# Shaping a minibinder to a bacterial guanylate cyclase domain protein

The surface this binder covers has two parts. One is a helical face where charged side chains surround a leucine and a glycine. The other, near the end of the target chain, is rich in prolines and hydrophobic residues. The target is a bacterial guanylate cyclase domain-containing protein, and the binder is a helical minibinder of 92 residues.

Target sequence: MTENKPRRKLAAILAADVVNFSMMMGEDEDRTLKNLKACRALTDESITANHGRVFGSAGDSIIAEFASPVDAVVAATEFQRNLRLRNEGVAEKDRMLFRVGLNLGDVIVEGENLYGDGVNVAARLEALAEPGGISLSGKFHDEVCRKLDMSFVSTGEQEMKNIRSPVQTYKIEISEIEDLEAKASDVSAIQETTPKLLKINQQTTSHPPLQYYLFQI

Starting binder: SRRLARILMAVARQFIREGNPNAAKFLRRVVKISKTTKFSDSQVKQIVEAAAERIQELDDNGEYEEMEELLDALLSLLKNNKLPEVREILRR

Backbone model:
């Protein structure tokens, strides 16, 4: 009985890691791990919300599978946008940029893990991606290019370690990721920001208990 | 619009959970966009729960100015996004 024979399947694989992580760890390990944990909360939430499964995580790296290549792109663009906005709200030394690689390829299934060239190509594409960007294989691109309203730019063929044939590659332009619908933020240009609660409390030297404020609900 | 609203909600919620000093500022941005974009009850519940925990922590630590800024932003959000479970969450 050979029940443990590895199975193969076609999978959409997302690989991601942090730009300059080793340097950050060398400068301040505790701060870097705290910031990584905060960023991972955003990345993992987006992956799970878009029906992905993280199956590998070592140090700063993330490897996830998706049944749908479209869902993988939506997850990746979502967390890259979330991370970009997070970086605006933290000190410069706490900012992190992720690179993402997306591949559609054959993988070997062994329990909860996936192995093989499908995973290795995703990791290589991640290493080629721009900081805060997304690179994808040609097969992946072909599955999503007519299903998503976004632009993909060919980055040519890339030779990859231990992969016999060159891989067609594409990227999503940083400008597509940076598009946060700025129209909504422009509406808030008016700067009247003094809260009424703060004005009231400025008139007293004693501090009301928290329950006092809750009566206003 | 809806994309920016989702991004602001996610980042604001994470800033509240981690105690980022800009949490109230980002929650106020969420409040402004909520005037033109409705959030789901689940989205509102999640950020109310995070904010209630953080507000209690700030109150316990005597950091009343930061607590009041966050509380004012939370009350503004609830004015625009009624949630029946809010009173139970805040009784804690």
């Amino acid at each position: 009985m050979t029940e443990n024979k590895p199975r193969r399947k076609l999978a959409a694989i997302l690989a991601a890691d942090v730009v300059n992580f080793s340097m950050m760890m060398g400068e301040d390990e505790d701060r870097t791990l705290k910031n990584l944990k905060a960023c991972r909360a955003l990345t993992d939430e987006s992956i799970t919300a878009n029906h992905g499964r993280v199956f590998g995580s070592a140090g700063d790296s993330i490897i996830a599978e998706f049944a749908s290549p479209v869902d993988a792109v939506v997850a990746a663009t979502e967390f890259q946008r979330n991370l970009r906005l997070r970086n605006e709200g933290v000190a410069e030394k706490d900012r992190m940029l992720f690179r993402v690689g997306l591949n559609l390829g054959d993988v070997i299934v062994e329990g909860e893990n996936l192995y093989g060239d499908g995973v290795n190509v995703a990791a290589r594409l991640e290493a080629l991606a721009e900081p805060g960007g997304i690179s994808l294989s040609g097969k992946f691109h072909d599955e999503v290019c007519r299903k998503l309203d976004m632009s993909f730019v060919s980055t040519g063929e890339q030779e990859m370690k231990n992969i016999r044939s060159p891989v067609q590659t594409y990227k999503i332009e940083i400008s597509e990721i940076e598009d946060l619908e700025a129209k909504a933020s422009d509406v808030s240009a008016i700067q009247e920001t003094t809260p009424k609660l703060l004005k009231i409390n400025q008139q007293t030297t004693s501090h009301p208990p928290l329950q006092y404020y809750l009566f206003q609900i | 619009s809806r994309r920016l609203a989702r991004i602001l909600m996610a980042v604001a919620r994470q800033f509240i959970r981690e105690g980022n000093p800009n949490a109230a500022k980002f929650l106020r941005r969420v409040v402004k966009i909520s005037k033109t974009t409705k959030f789901s009850d689940s989205q509102v519940k999640q950020i109310v729960e995070a904010a209630a925990e953080r507000i209690q922590e700030l109150d316990d630590n005597g950091e009343y100015e930061e607590m009041e800024e966050l509380l004012d932003a939370l009350l503004s959000l609830l004015k625009n996004n009624k949630l029946p479970e809010v009173r139970e969450i805040l009784r804690r």

All structures and binding effects here are computed, not measured in a laboratory. Each mutant is built from the best design so far, the incumbent, and compared with it.

## Helix 1 and the binder's N-terminus

If we introduce I7S, what we see is much tighter predicted binding. The binder's Ile7 lies against the target's Arg81 and Leu85. Serine keeps the Arg81 contact and forms hydrogen bonds to both Arg81 and Asn82, which suggests that a small polar group suits this spot. The binder also resettles, with its Ser1 bonding to the target's Asp179 and its Gln14 to the backbone of Ala38. This mutant becomes the incumbent.

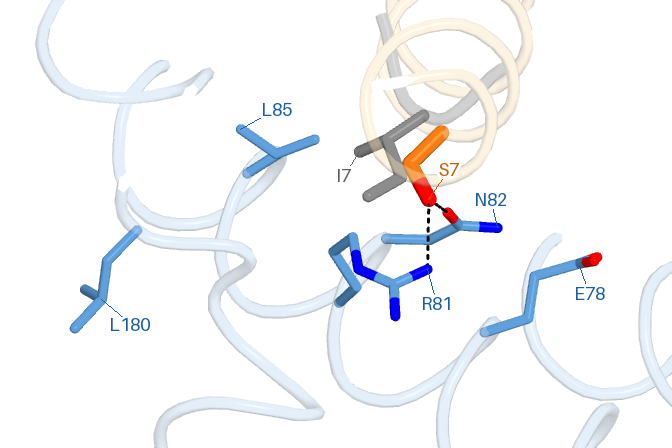
I7S beside the target's Arg81, Asn82 and Leu85, with the old side chain in gray, the new one in orange and target residues in blue. Here and below, any dashes link polar atoms that lie close in one sampled model; the text counts only contacts that most of the models share.

Let's talk about S1D. It is predicted to hurt binding. The binder's Ser1 hydrogen-bonds to the target's Asp179, whereas aspartate finds no lasting partner, plausibly because the two negative charges repel. Ser1 stays.

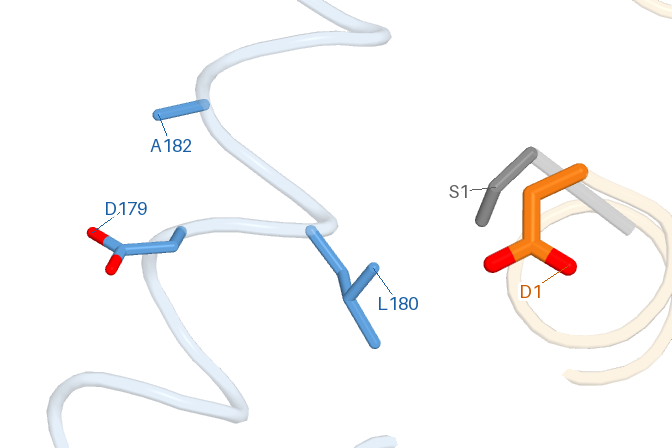
S1D near the target's Asp179, Leu180 and Ala182.

## Helices 5 and 2

Judged against the incumbent, the L90I mutant's modelled hold is neither firmer nor looser. Leu90, on binder helix 5, rests against the target's Leu214 and Ile217. Isoleucine gives up these contacts at no apparent cost, so they probably contribute little. The change is not kept.

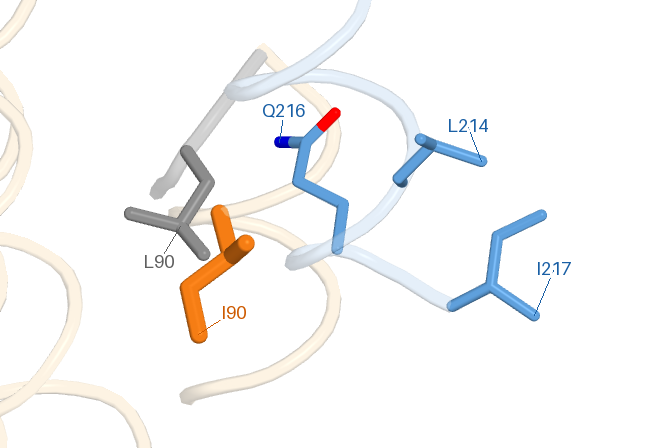
L90I beside the target's Leu214, Gln216 and Ile217.

Within the binder, the I33M change leaves predicted affinity about the same. Ile33, on helix 2, only grazes the target's Asp186, and methionine makes no stable contact. The binder's neighboring Lys32 gains a hydrogen bond to Ser188, without evident benefit. The incumbent stands.

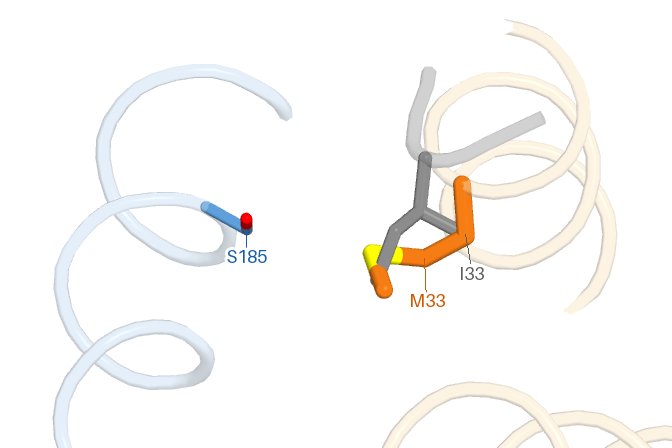
I33M near the target's Ser185.

## Around the target's Leu85, Asp186 and Tyr213

If we introduce S7K, L8R, F15W and E65F together, we see far looser predicted binding, with no reliable placement of the binder. In the incumbent, Ser7 bonds to the target's Arg81 and Asn82, Leu8 touches Leu85, and Phe15 covers Arg86, Gly89 and Val90. Glu65, on binder helix 4, just brushes Leu198. Two new positive charges near the target's arginines and a larger ring could each disrupt helix 1, but we cannot separate their effects. The set is dropped.

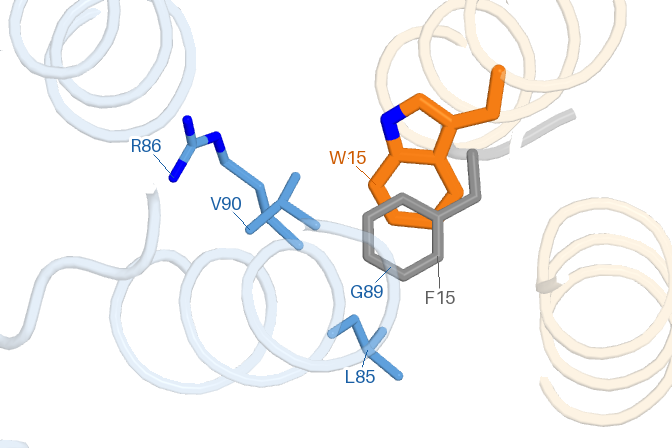
F15W with the target's Leu85, Arg86, Gly89 and Val90.

Now consider L4K, R29L, L71Y and D72F. Together they are expected to hurt binding badly. The binder's Arg29, on helix 2, forms salt bridges with the target's Glu88 and Asp186, which leucine trades for nonpolar contact with Val187 and Ile190. In helix 1, Lys4 touches the target's Asp179 but lacks the backbone hydrogen bond of Leu4. On helix 4, Tyr71 adds a bond to the target's Tyr213 backbone, and position 72 moves from Leu197 to Pro195. The lost polar links may outweigh the gains, and nothing is kept.

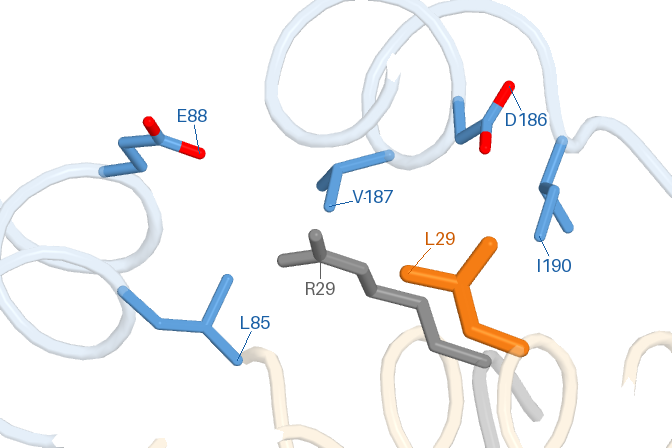
R29L among the target's Glu88, Asp186, Val187 and Ile190.

Against the incumbent, the mutant with L8Y, R29F, E68W and L90V has a far looser computed hold. The binder's Tyr8 still meets the target's Leu85, but Phe29 loses both salt bridges and Val90 leaves Leu214 and Ile217. On helix 4, tryptophan lies against the target's Asn201, His207 and Tyr213 without the hydrogen bonds Glu68 makes to them. Exchanging charged partners for aromatic bulk may be the problem, and the set is discarded.

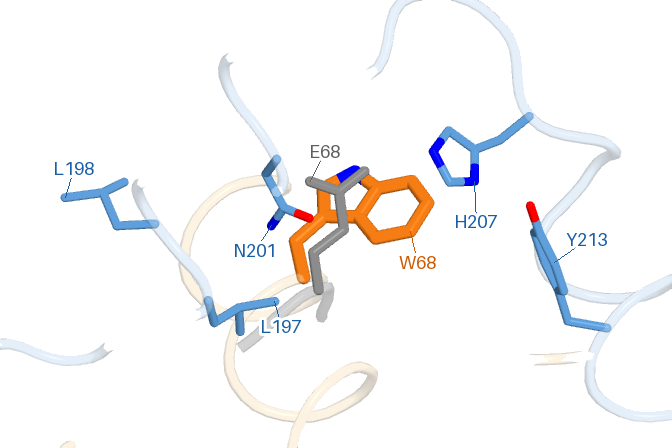
E68W with the target's Leu197, Asn201, His207 and Tyr213.

## Helix 4 and the target's C-terminal region

Within the binder, the changes R29L, Y64W, E68D and E69R decrease predicted affinity. Leu29 again forfeits the salt bridges, while Trp64 meets the target's His207 as tyrosine does. The shorter Asp68 keeps hydrogen bonds to the target's Asn201 and His207 but no longer reaches Tyr213. The binder's Arg69 gains a salt bridge with Glu192, apparently too little to compensate. None of these is carried forward.

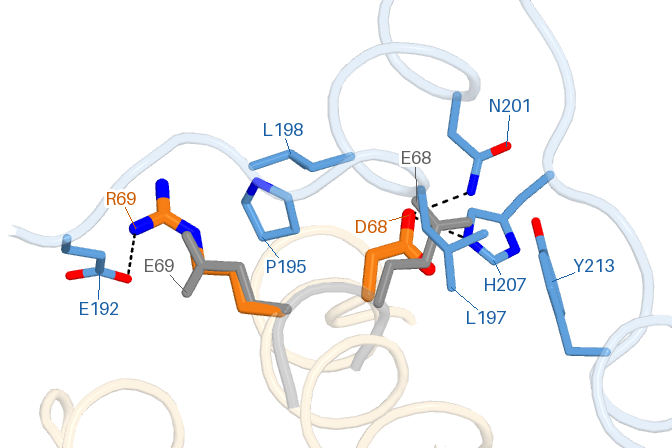
E68D and E69R near the target's Glu192, Asn201, His207 and Tyr213.

If we introduce E65K, E68Y, L71Y and L75Q, all on helix 4, we see steady predicted binding. The binder repositions, and its Tyr68 touches the target's Ile200 in place of the glutamate's hydrogen bonds. Positions 65, 71 and 75 lose touch with Leu198, Tyr213 and Ile217, respectively. The contacts don't explain the even result, though it suggests the Glu68 network is dispensable. The incumbent remains.

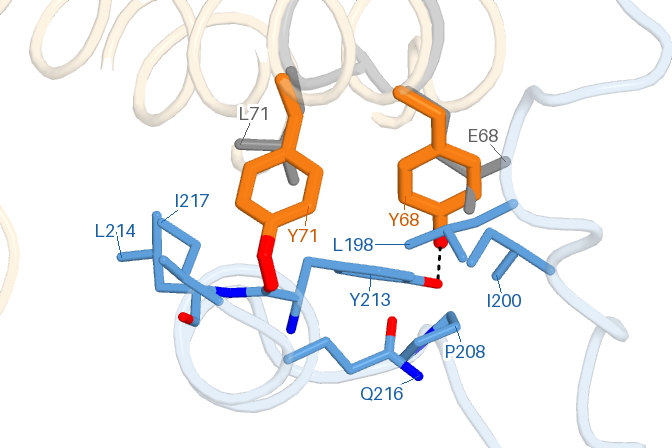
E68Y and L71Y near the target's Ile200, Tyr213 and Ile217.

## Helices 1 and 2 along the helical face

Let's talk about A10S, K25E, R28K and R29M. This combination is predicted to hurt binding greatly. The binder's Ser10 gains a hydrogen bond to the target's Glu45, but helix 2 loses its grip as the binder moves. Positions 25 and 28 let go of the target's Ile190 and Thr193, and Met29 touches Ile190 without any salt bridge. Every mutant that replaces Arg29 fares worse, which points to its charge, although none changes it alone. The set is dropped.

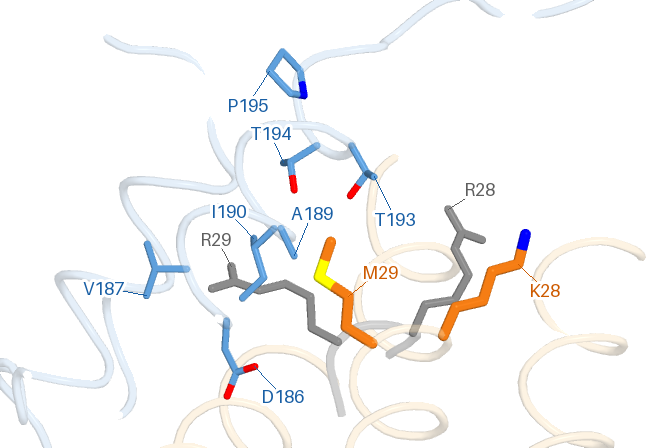
R29M and R28K near the target's Asp186, Ile190 and Thr193.

Judged against the incumbent, the mutant with Q14S, Y64R, L78F and L90M has a looser modelled hold. The binder's Gln14 lies along the target's Ala38 and Leu42 and bonds to the Ala38 backbone, a reach that serine seems too short to make. Arg64 leaves the target's His207 and Met90 leaves Leu214 and Ile217, while Phe78 picks up Tyr213. The binder also shifts, breaking its Arg29 bridge to Glu88. With losses so scattered, no one change takes the blame, and none is kept.

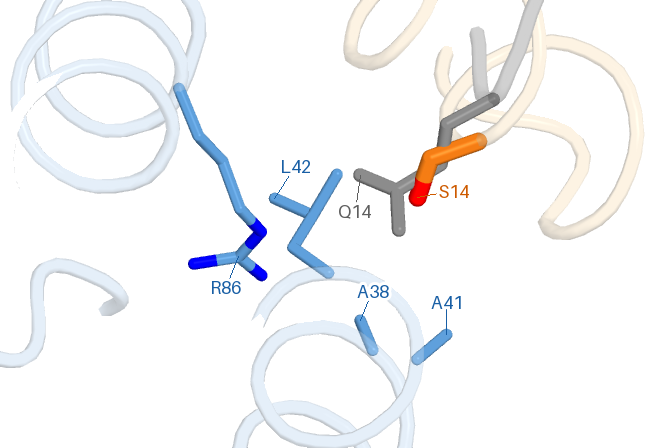
Q14S beside the target's Ala38, Ala41 and Leu42.

Within the binder, the V11A change sharply decreases predicted affinity, and the complex no longer settles into a credible arrangement. Val11, in the middle of helix 1, nestles among the target's Asn82, Leu85 and Arg86. Alanine lacks its two methyl branches, which probably leaves a gap at the center of the interface. Val11 stays.

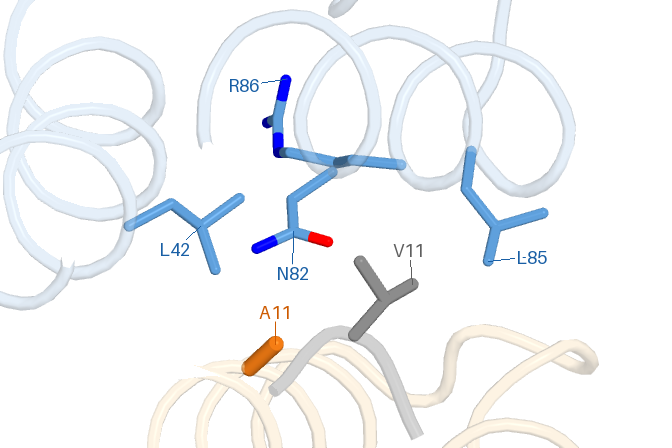
V11A among the target's Leu42, Asn82, Leu85 and Arg86.

## The patch over the target's Gly89

If we introduce F15E, we see far looser predicted binding. The binder's Phe15 spans the target's Arg86, Gly89 and Val90, where glycine's lack of a side chain leaves room for a flat ring. Glutamate forms a salt bridge with Arg86 but abandons the other two, and the binder's Val11 slides off Leu85. The charge pair seems a poor substitute for nonpolar cover, so the change is dropped.

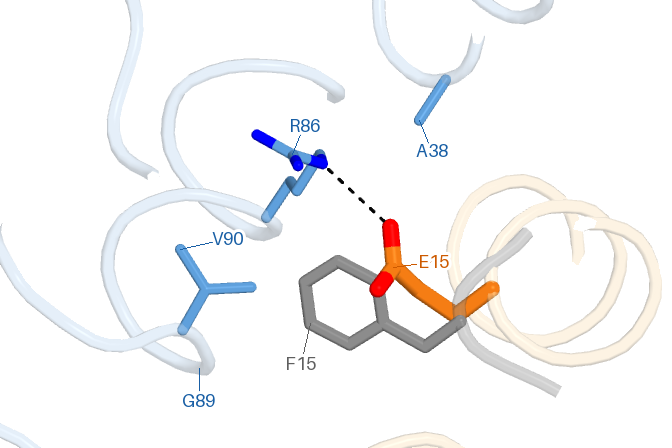
F15E with the target's Arg86, Gly89 and Val90.

Next is F15H. It is expected to hurt binding severely. Histidine keeps a ring against the target's Arg86 and Gly89 but misses Val90. The binder's Leu8 also loses Leu85, and its Gln14 loses the bond to Ala38. A smaller, more polar ring appears insufficient, and Phe15 is retained.

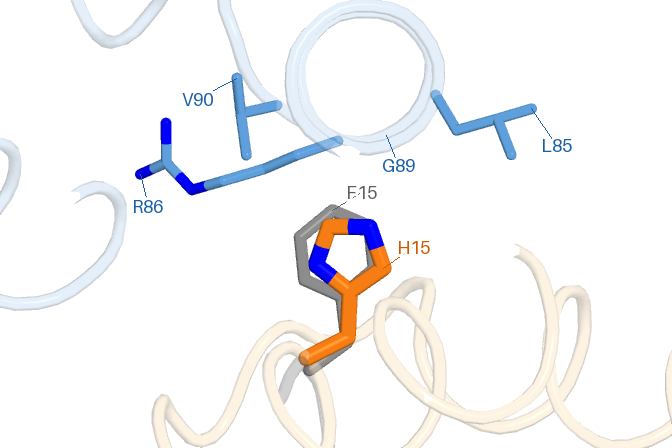
F15H with the target's Leu85, Arg86, Gly89 and Val90.

## Helix 3 and the loop after helix 1

Against the incumbent, the mutant with R3A, Q56K, D59Y and L75K has a firmer predicted hold. On binder helix 3, Gln56 and Asp59 only skim the target's Leu210. Lys56 now leans on it, while Tyr59 lies across Pro209, Leu210 and Tyr213 and hydrogen-bonds to the Pro208 backbone. The binder's Lys75 keeps the Ile217 contact and adds Gln216. Ala3 removes a positive charge next to the target's Arg81, at the cost of a salt bridge with Glu176. Broader packing and less repulsion may both help, though the credit cannot be divided. All four changes enter the new incumbent.

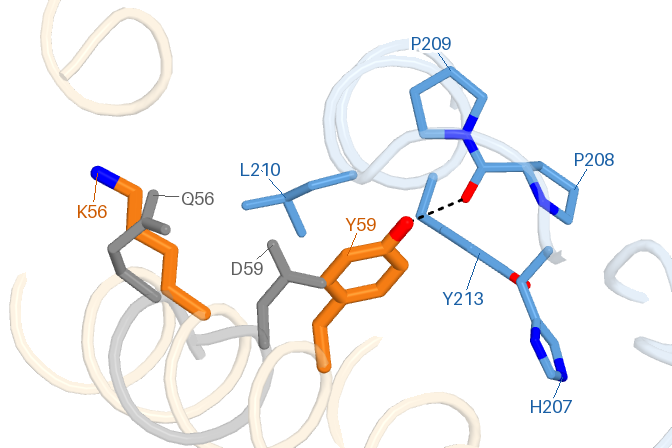
D59Y and Q56K beside the target's Pro208, Pro209, Leu210 and Tyr213.

Within this new binder, the changes F15Y, N20Y, K56Y and S76E decrease predicted affinity. Tyr15 bonds to the backbone of the target's Arg86 and Gly89 but loses Val90. In the binder's loop, Tyr20 trades the asparagine's bond to Gly89 for one to Arg86, and touches Val90. Tyr56 adds the target's Leu214, while position 76 makes no lasting contact before or after. The binder's Phe26 also leaves Gly89, so disturbance around that glycine may outweigh the additions. The set is not kept.

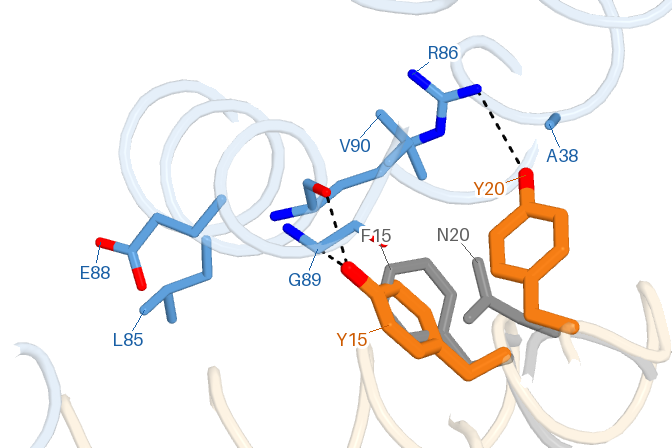
F15Y and N20Y around the target's Arg86, Gly89 and Val90.

## The whole interface

The best design carries R3A, I7S, Q56K, D59Y and L75K. It is predicted to bind far better than the start, with a confidently modelled interface.

Final binder: SRALARSLMAVARQFIREGNPNAAKFLRRVVKISKTTKFSDSQVKQIVEAAAERIKELYDNGEYEEMEELLDALKSLLKNNKLPEVREILRR

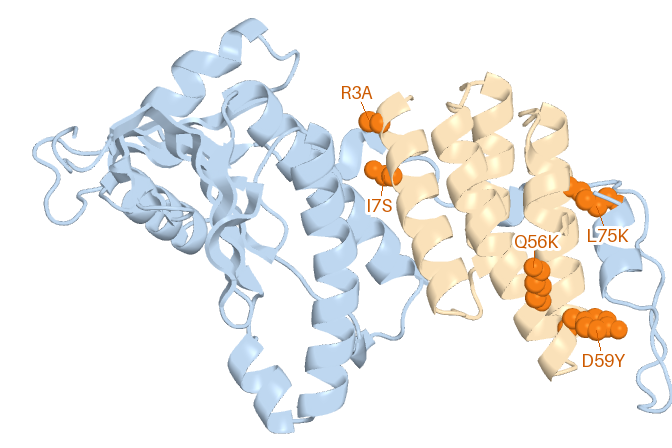
The final complex, with the target in pale blue, the binder in pale orange and side chains that differ from the start as orange spheres.

The predictions favor a closely fitted helix 1, where single changes give the clearest evidence. The binder needs a small hydrogen-bonding residue at position 7 for the target's Asn82, valine's bulk at 11 against Leu85, and phenylalanine at 15 over Gly89 and Val90. Combined changes more tentatively support Arg29 between the target's Glu88 and Asp186, Gln14 reaching Ala38, and tyrosine at 59 across the Pro208 to Tyr213 stretch, accompanied by Ala3, Lys56 and Lys75.

Binder positions 33 and 90 tolerate conservative swaps. The predictions argue against an acid at position 1, shrinking Val11, putting glutamate or histidine at 15, and trading the charge of Arg29 for hydrophobic contact.